Researcher: How does an antibody grip a mostly helical surface where acidic and basic side chains lie among exposed hydrophobic ones? The target is UPF0122 protein A2V59_01550, from the Terrabacteria group.

Its sequence is: MDRELTERLRVIRLFDTYGRLLSIRQQRLLRLYYHDDLSLSEIAEQDEVTRQAVFDALHRSTEELERLEASLQVMESRRQLIGRLNALATALRRLRERVGADVVAEVEQELDALRRTAG

The starting antibody Fv, numbered sequentially along each chain, is: VH: QVQLQQSGPRLVRPSQTLSLTCAISGDSVSSTSAIWSWIRQSPSRGLEWLGRTYYKGVWVNKYAVSVESRITVNPDTSRNQFTLQLNSVTPEDTALYYCARSSDEGNDYHVFYYWGQGTLVTVSS VL: QSALTQPASVSGSPGQSITISCTGTSSDIFGDAHFHWYQQHPDKAPKVLLYENSKRASGVSSRFSGSKSGNTASLTISGLQAEDQADYHCQSAGLPGIAVFGGGTKLTVL

Modeller: It has to cover nonpolar groups while leaving charges with partners or access to water. Every structure and outcome here comes from prediction, not measurement.

Researcher: With phenylalanine in place of heavy-chain Tyr109, aspartate in place of light-chain Gly97 and threonine in place of light-chain Ile98, is binding tightened or loosened?

Modeller: Loosened, according to the prediction. In the starting design, Tyr109 hydrogen-bonds to target Asp56 and rests against target His59, Gly97 grazes that histidine, and Ile98 lies against target Glu7. The candidate has no reliable placement on the target, and no single edit can be blamed. The starting design remains the running best.

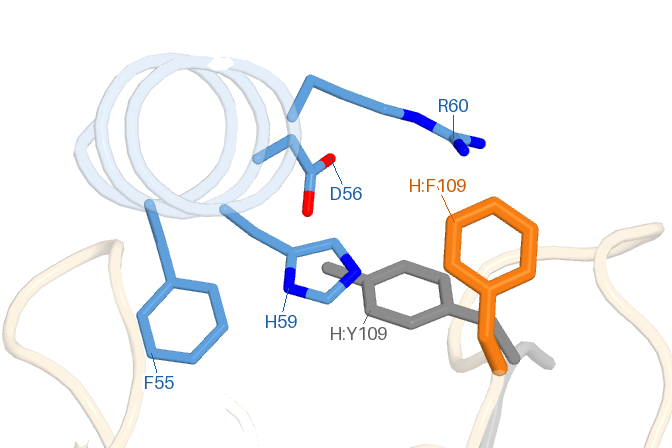
Phenylalanine in place of heavy-chain Tyr109, overlaid on the earlier pose, with the old side chain gray, the new one orange and target Phe55, Asp56, His59 and Arg60 blue. Each close-up shows one of several predicted models, with close polar atoms joined by dashes; the text counts only contacts that most of the models share.

Researcher: Does aspartate in place of heavy-chain Lys56 weaken or strengthen the association?

Modeller: It weakens the predicted association, so lysine stays. This CDR-H2 residue lies against target Arg67. An acid might seem a natural partner for arginine, but aspartate is much shorter and may lose the contact that lysine's long chain provides. The new arrangement is too uncertain to confirm that.

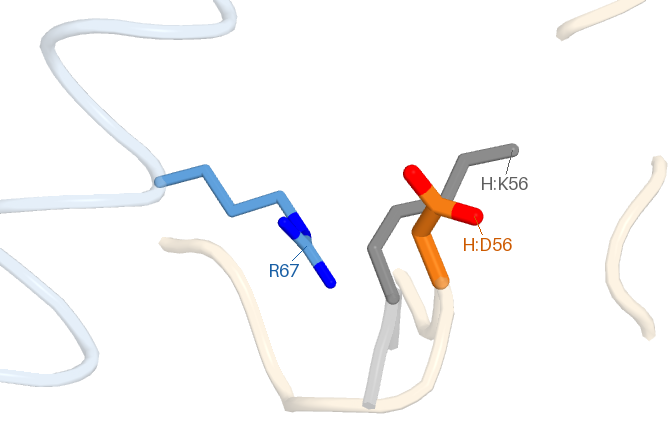
Aspartate in place of heavy-chain Lys56, with target Arg67.

Researcher: What happens to binding with alanine in place of heavy-chain Tyr54?

Modeller: Predicted binding decreases, and the edit is dropped. Tyr54, also in CDR-H2, hydrogen-bonds to target Glu63. Alanine has neither the hydroxyl nor the reach for that bond, a plausible cause, though the candidate yields no dependable structure.

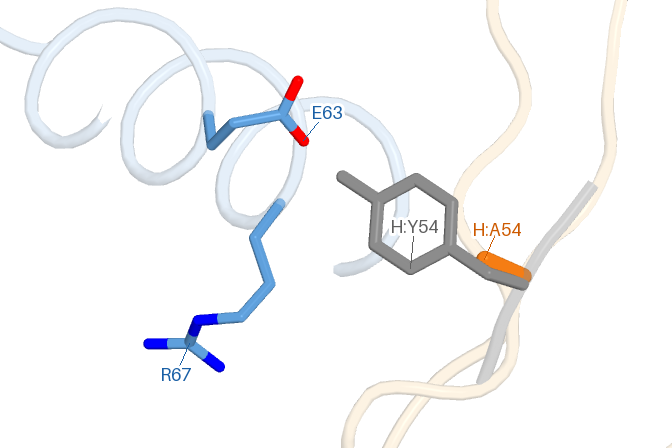
Alanine in place of heavy-chain Tyr54, with target Glu63 and Arg67.

Researcher: How is binding affected by glutamate in place of light-chain Gly31?

Modeller: Positively, in the prediction, and this becomes the running best. The CDR-L1 glycine only brushes target Arg51, whereas the glutamate makes a backbone hydrogen bond with it. A residue less flexible than glycine may steady the loop, and a negative charge should suit the nearby arginine. The gain comes despite lost packing between heavy-chain His110 and target His59, and between light-chain His34 and target Gln52.

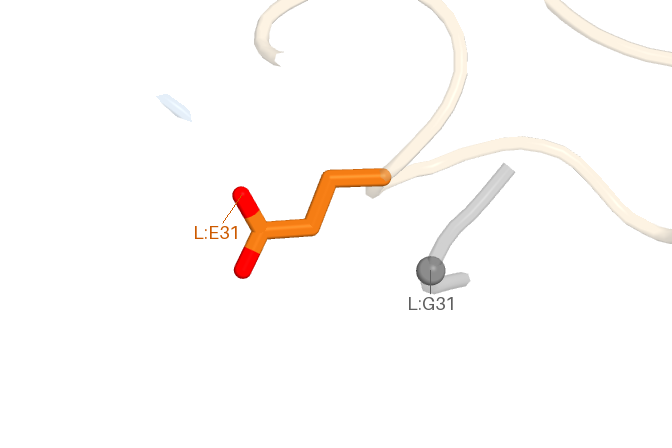
Glutamate in place of light-chain Gly31, with no target residue near enough to be drawn.

Researcher: With phenylalanine in place of heavy-chain Tyr109 on its own, does binding go down?

Modeller: Yes, predicted binding goes down sharply, so the edit is not kept. In the running best, this CDR-H3 tyrosine leans on target Phe55 and His59. Phenylalanine removes only the hydroxyl, yet the antibody can no longer be positioned with confidence. Those packing contacts do not explain so large a loss.

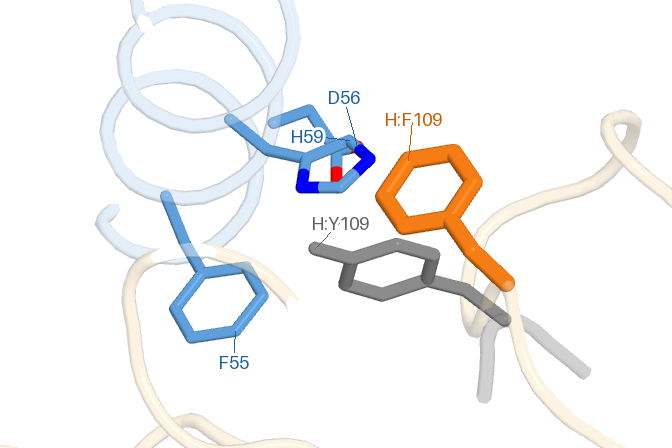
Phenylalanine in place of heavy-chain Tyr109, with target Phe55, Asp56 and His59.

Researcher: With serine in place of light-chain Asp32, is the grip tightened or loosened?

Modeller: Tightened, as modelled, and the serine is carried forward. The CDR-L1 aspartate has a salt bridge and a backbone hydrogen bond with target Arg51, and it touches target Leu40 and bonds to its backbone. Serine instead nestles against target Leu40, Arg51 and Phe55, and the antibody shifts.

Heavy-chain Gly106 gains a backbone hydrogen bond to target Arg60, heavy-chain Val65 reaches target Arg3, and light-chain Asp28 meets target Ser39, while some contacts with target Glu4, Phe55 and Ala70 go. A small neutral residue may suit this partly hydrophobic spot, although the benefit could also come from the overall shift.

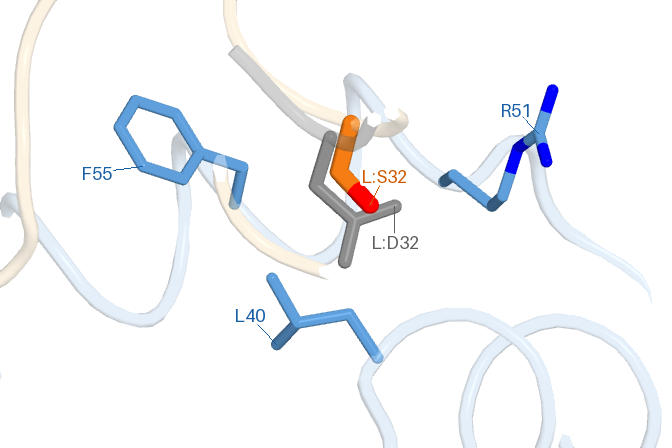
Serine in place of light-chain Asp32, with the old binder overlaid on the new pose beside target Leu40, Arg51 and Phe55.

Researcher: Does aspartate in place of heavy-chain Gly106 weaken or strengthen the association?

Modeller: It weakens the computed association, leaving the running best unchanged. This CDR-H3 position exchanges its backbone hydrogen bond to target Arg60 for a salt bridge, but heavy-chain Asp104 loses its own bridge to that arginine. Here one acid seems merely to displace another, and a new hydrogen bond from light-chain His34 to target Gln52 apparently does not compensate.

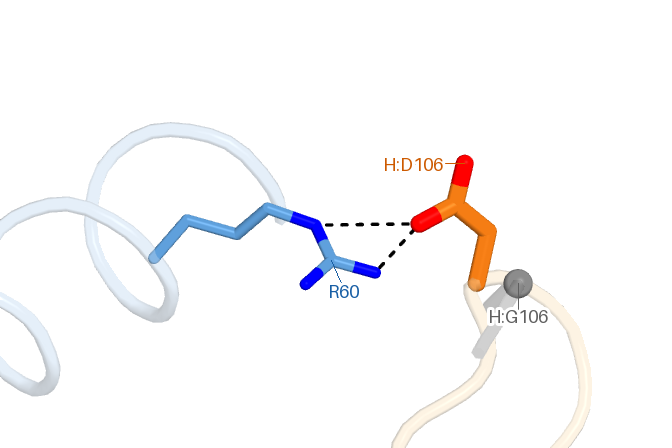
Aspartate in place of heavy-chain Gly106, with target Arg60.

Researcher: What happens to binding with phenylalanine in place of heavy-chain His110?

Modeller: Predicted binding stays about level, and the edit is not adopted. Both rings at this CDR-H3 position only skim target His59, so the interface probably has little to gain or lose.

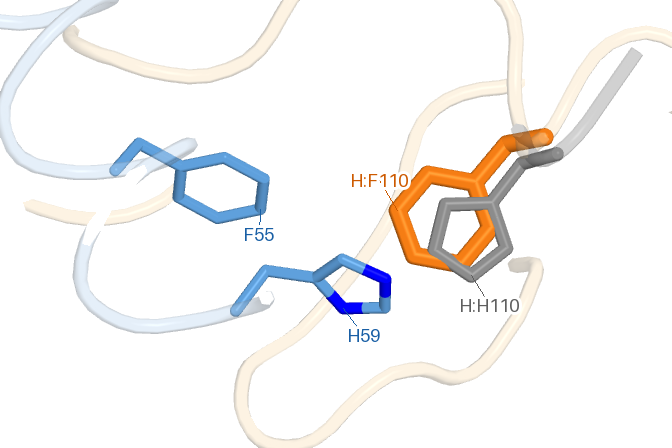
Phenylalanine in place of heavy-chain His110, with target Phe55 and His59.

Researcher: How is binding affected by glutamate in place of light-chain Ile29 together with leucine in place of light-chain Gly94?

Modeller: Favorably, by the prediction, and both join the running best. In CDR-L1, Ile29 has only marginal contact with target Tyr33, Leu40 and Phe55, while the glutamate sits near target Glu4, a like charge. In CDR-L3, Gly94 grazes target Phe55, and leucine adds just a faint touch on target Arg3. These contacts do not account for the gain, and neither edit can take the credit alone.

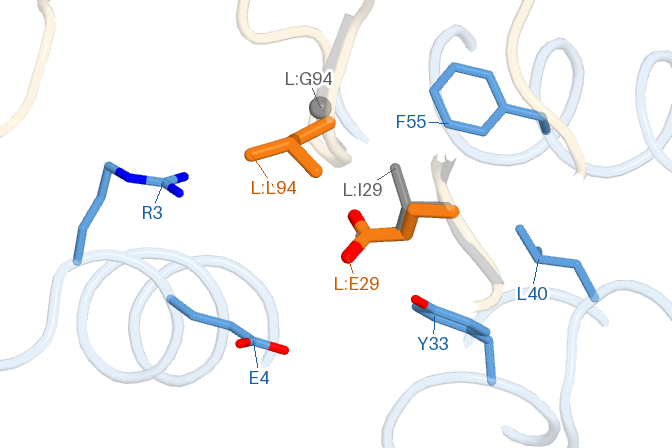
Glutamate in place of light-chain Ile29 and leucine in place of light-chain Gly94, with target Arg3, Glu4, Tyr33, Leu40 and Phe55.

Researcher: Take three heavy-chain edits together: aspartate in place of Gly106, phenylalanine in place of Tyr109 and phenylalanine in place of His110. Does binding go down?

Modeller: No, predicted binding goes up, and all three are carried forward. Asp106 replaces the backbone hydrogen bond to target Arg60 with a salt bridge, and this time heavy-chain Asp104 bridges to it too. Phe109 gives up the tyrosine's hydrogen bond and packing with target Asp56, and lies against target His59 and Glu63. Phe110 makes fuller contact with target His59, and light-chain Pro96 gains a backbone hydrogen bond to target Thr62.

Singly, in earlier designs, these edits were unfavorable or neutral. They may support one another, or depend on the light-chain edits adopted since.

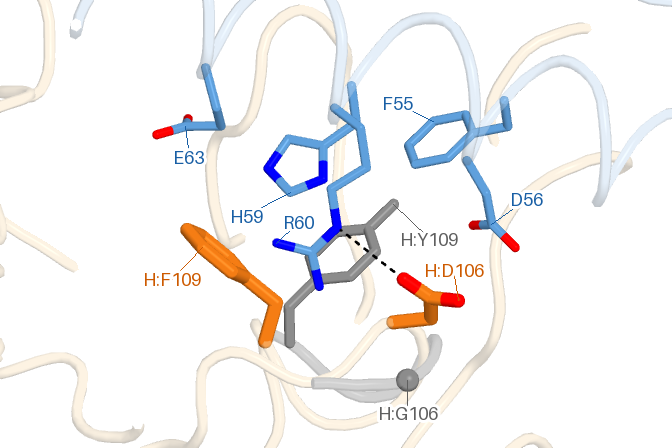
Phenylalanine in place of heavy-chain Tyr109 and aspartate in place of heavy-chain Gly106, with target Phe55, Asp56, His59, Arg60 and Glu63.

Researcher: With tryptophan in place of light-chain Glu29, is binding tightened or loosened?

Modeller: Greatly loosened, in the prediction, so glutamate stays. Tryptophan removes the like charge near target Glu4 and settles against target Tyr33, Leu40 and Phe55, while heavy-chain Lys62 gains a salt bridge to target Glu66. However, light-chain Ala93 loses target Phe55, light-chain Leu95 loses target Leu40, and heavy-chain Phe109 loses target His59. The bulky ring may be competing for a patch that CDR-L3 already covers.

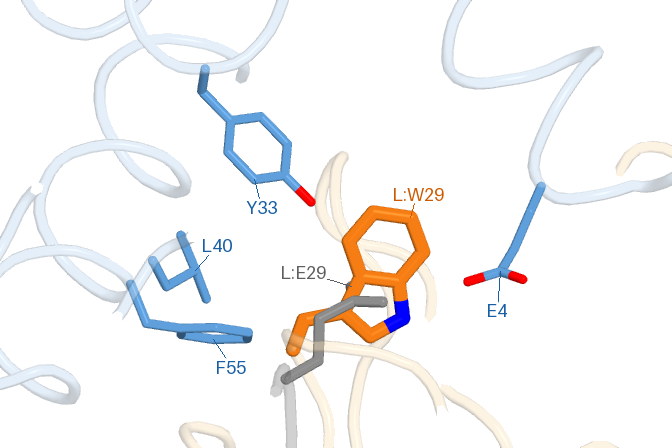
Tryptophan in place of light-chain Glu29, with target Glu4, Tyr33, Leu40 and Phe55.

Researcher: Does lysine in place of heavy-chain Phe110, with isoleucine in place of light-chain Leu94, weaken or strengthen the association?

Modeller: It weakens the modelled association substantially, and neither edit is kept. Phe110 rests on target His59 and Leu94 brushes target Phe55, but neither replacement holds a consistent contact. The antibody shifts, separating heavy-chain Val58 from target Ala70, heavy-chain Phe109 from target Glu63, and light-chain Ser32 from target Leu40. A flexible cation may be a poor substitute for the ring, though the branching of isoleucine could also disturb its loop.

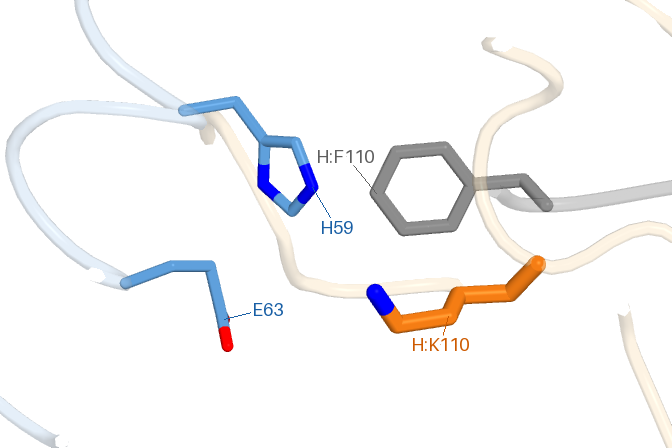
Lysine in place of heavy-chain Phe110, with target His59 and Glu63.

Researcher: What happens to binding with methionine in place of heavy-chain Asp106 and histidine in place of light-chain Ser32?

Modeller: Binding is predicted to decrease, so the running best stands. Methionine loses the salt bridge to target Arg60 and finds no lasting partner. Histidine keeps the serine's contacts with target Leu40 and Phe55 but not Arg51, and light-chain Asp28 lets go of target Ser39 and Leu40. Either the lost polar pairing or crowding in CDR-L1 could be responsible.

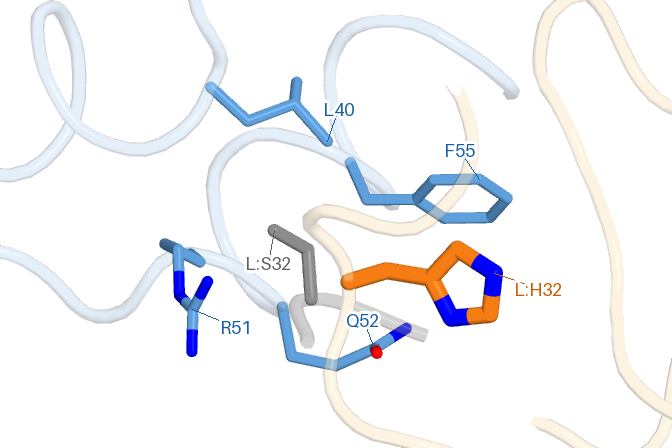
Histidine in place of light-chain Ser32, with target Leu40, Arg51, Gln52 and Phe55.

Researcher: How is binding affected by glutamine in place of heavy-chain Asp106?

Modeller: Hardly at all, as computed, and aspartate is retained. The salt bridge to target Arg60 gives way to a backbone hydrogen bond with the same residue. That suggests a charge is not essential here while a polar link remains.

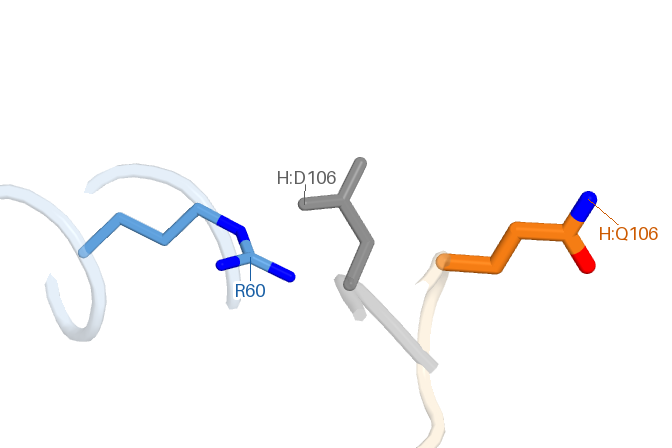
Glutamine in place of heavy-chain Asp106, with target Arg60.

Researcher: Consider light-chain edits of tyrosine in place of Glu31, methionine in place of Leu95 and asparagine in place of Pro96. Does binding go down?

Modeller: Yes, predicted binding falls a long way, and the candidate is set aside. Tyr31 has a backbone hydrogen bond to target Arg51, where glutamate by now has packing and a salt bridge. In CDR-L3, Met95 keeps the leucine's contacts with target Tyr33, Leu40, Phe55, Leu58 and His59, adding a backbone hydrogen bond to target Thr62. Asn96 stays against target Glu7 and hydrogen-bonds to it, but loses the proline's contacts with target Val11 and Thr62.

Light-chain Asp28 also loses target Ser39 and Leu40, although light-chain Glu29 picks up target Tyr33 and Ser39. Losing the charge pair or proline's rigidity may matter, but the edits cannot be separated.

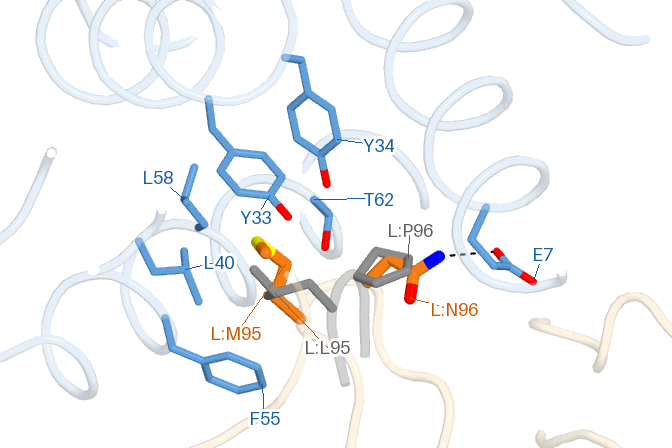
Methionine in place of light-chain Leu95 and asparagine in place of light-chain Pro96, with target Glu7, Tyr33, Tyr34, Leu40, Phe55, Leu58 and Thr62.

Researcher: Which design comes out best overall?

Modeller: The one carrying heavy-chain Asp106, Phe109 and Phe110 with light-chain Glu29, Glu31, Ser32 and Leu94. It is predicted to bind far better than the start, with a confidently modelled interface.

Its sequence is: VH: QVQLQQSGPRLVRPSQTLSLTCAISGDSVSSTSAIWSWIRQSPSRGLEWLGRTYYKGVWVNKYAVSVESRITVNPDTSRNQFTLQLNSVTPEDTALYYCARSSDEDNDFFVFYYWGQGTLVTVSS VL: QSALTQPASVSGSPGQSITISCTGTSSDEFESAHFHWYQQHPDKAPKVLLYENSKRASGVSSRFSGSKSGNTASLTISGLQAEDQADYHCQSALLPGIAVFGGGTKLTVL

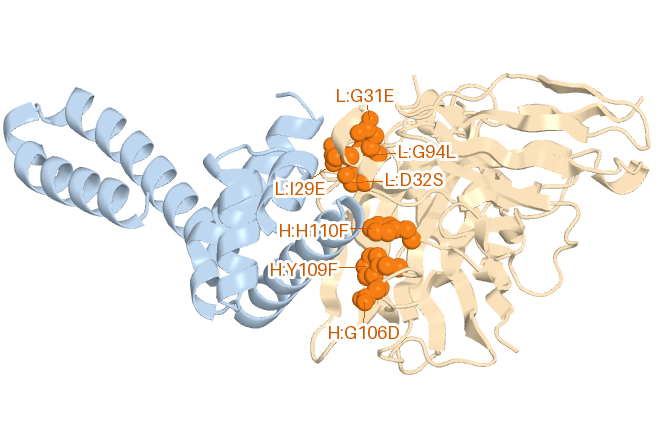
The whole final complex, with the target pale blue, the binder pale orange and side chains that differ from the start as orange spheres.

Researcher: So what does this target want from a binder?

Modeller: The predictions favor compact coverage of target Leu40 and Phe55 by hydrophobic light-chain Leu95 and small, neutral light-chain Ser32. Around them, light-chain Asp28 hydrogen-bonds to target Leu40 and Ser41, light-chain Glu31 pairs with target Arg51, and light-chain Pro96 meets target Val11 and Thr62.

On the heavy-chain side, they favor Arg52 and Tyr54 as polar partners for target Glu63, and Lys56 beside target Arg67. Target Arg60 takes heavy-chain Asp104 plus aspartate or glutamine at 106, while target His59 takes the rings of heavy-chain Phe109 and Phe110. The CDR-H3 edits show a benefit only as a group, alongside the edited light chain.

They argue against alanine at heavy-chain 54, aspartate at heavy-chain 56 and tryptophan at light-chain 29. Less certainly, because those edits come with others, they disfavor lysine at heavy-chain 110, methionine at heavy-chain 106 and histidine at light-chain 32. A new contact is best judged together with whatever it displaces.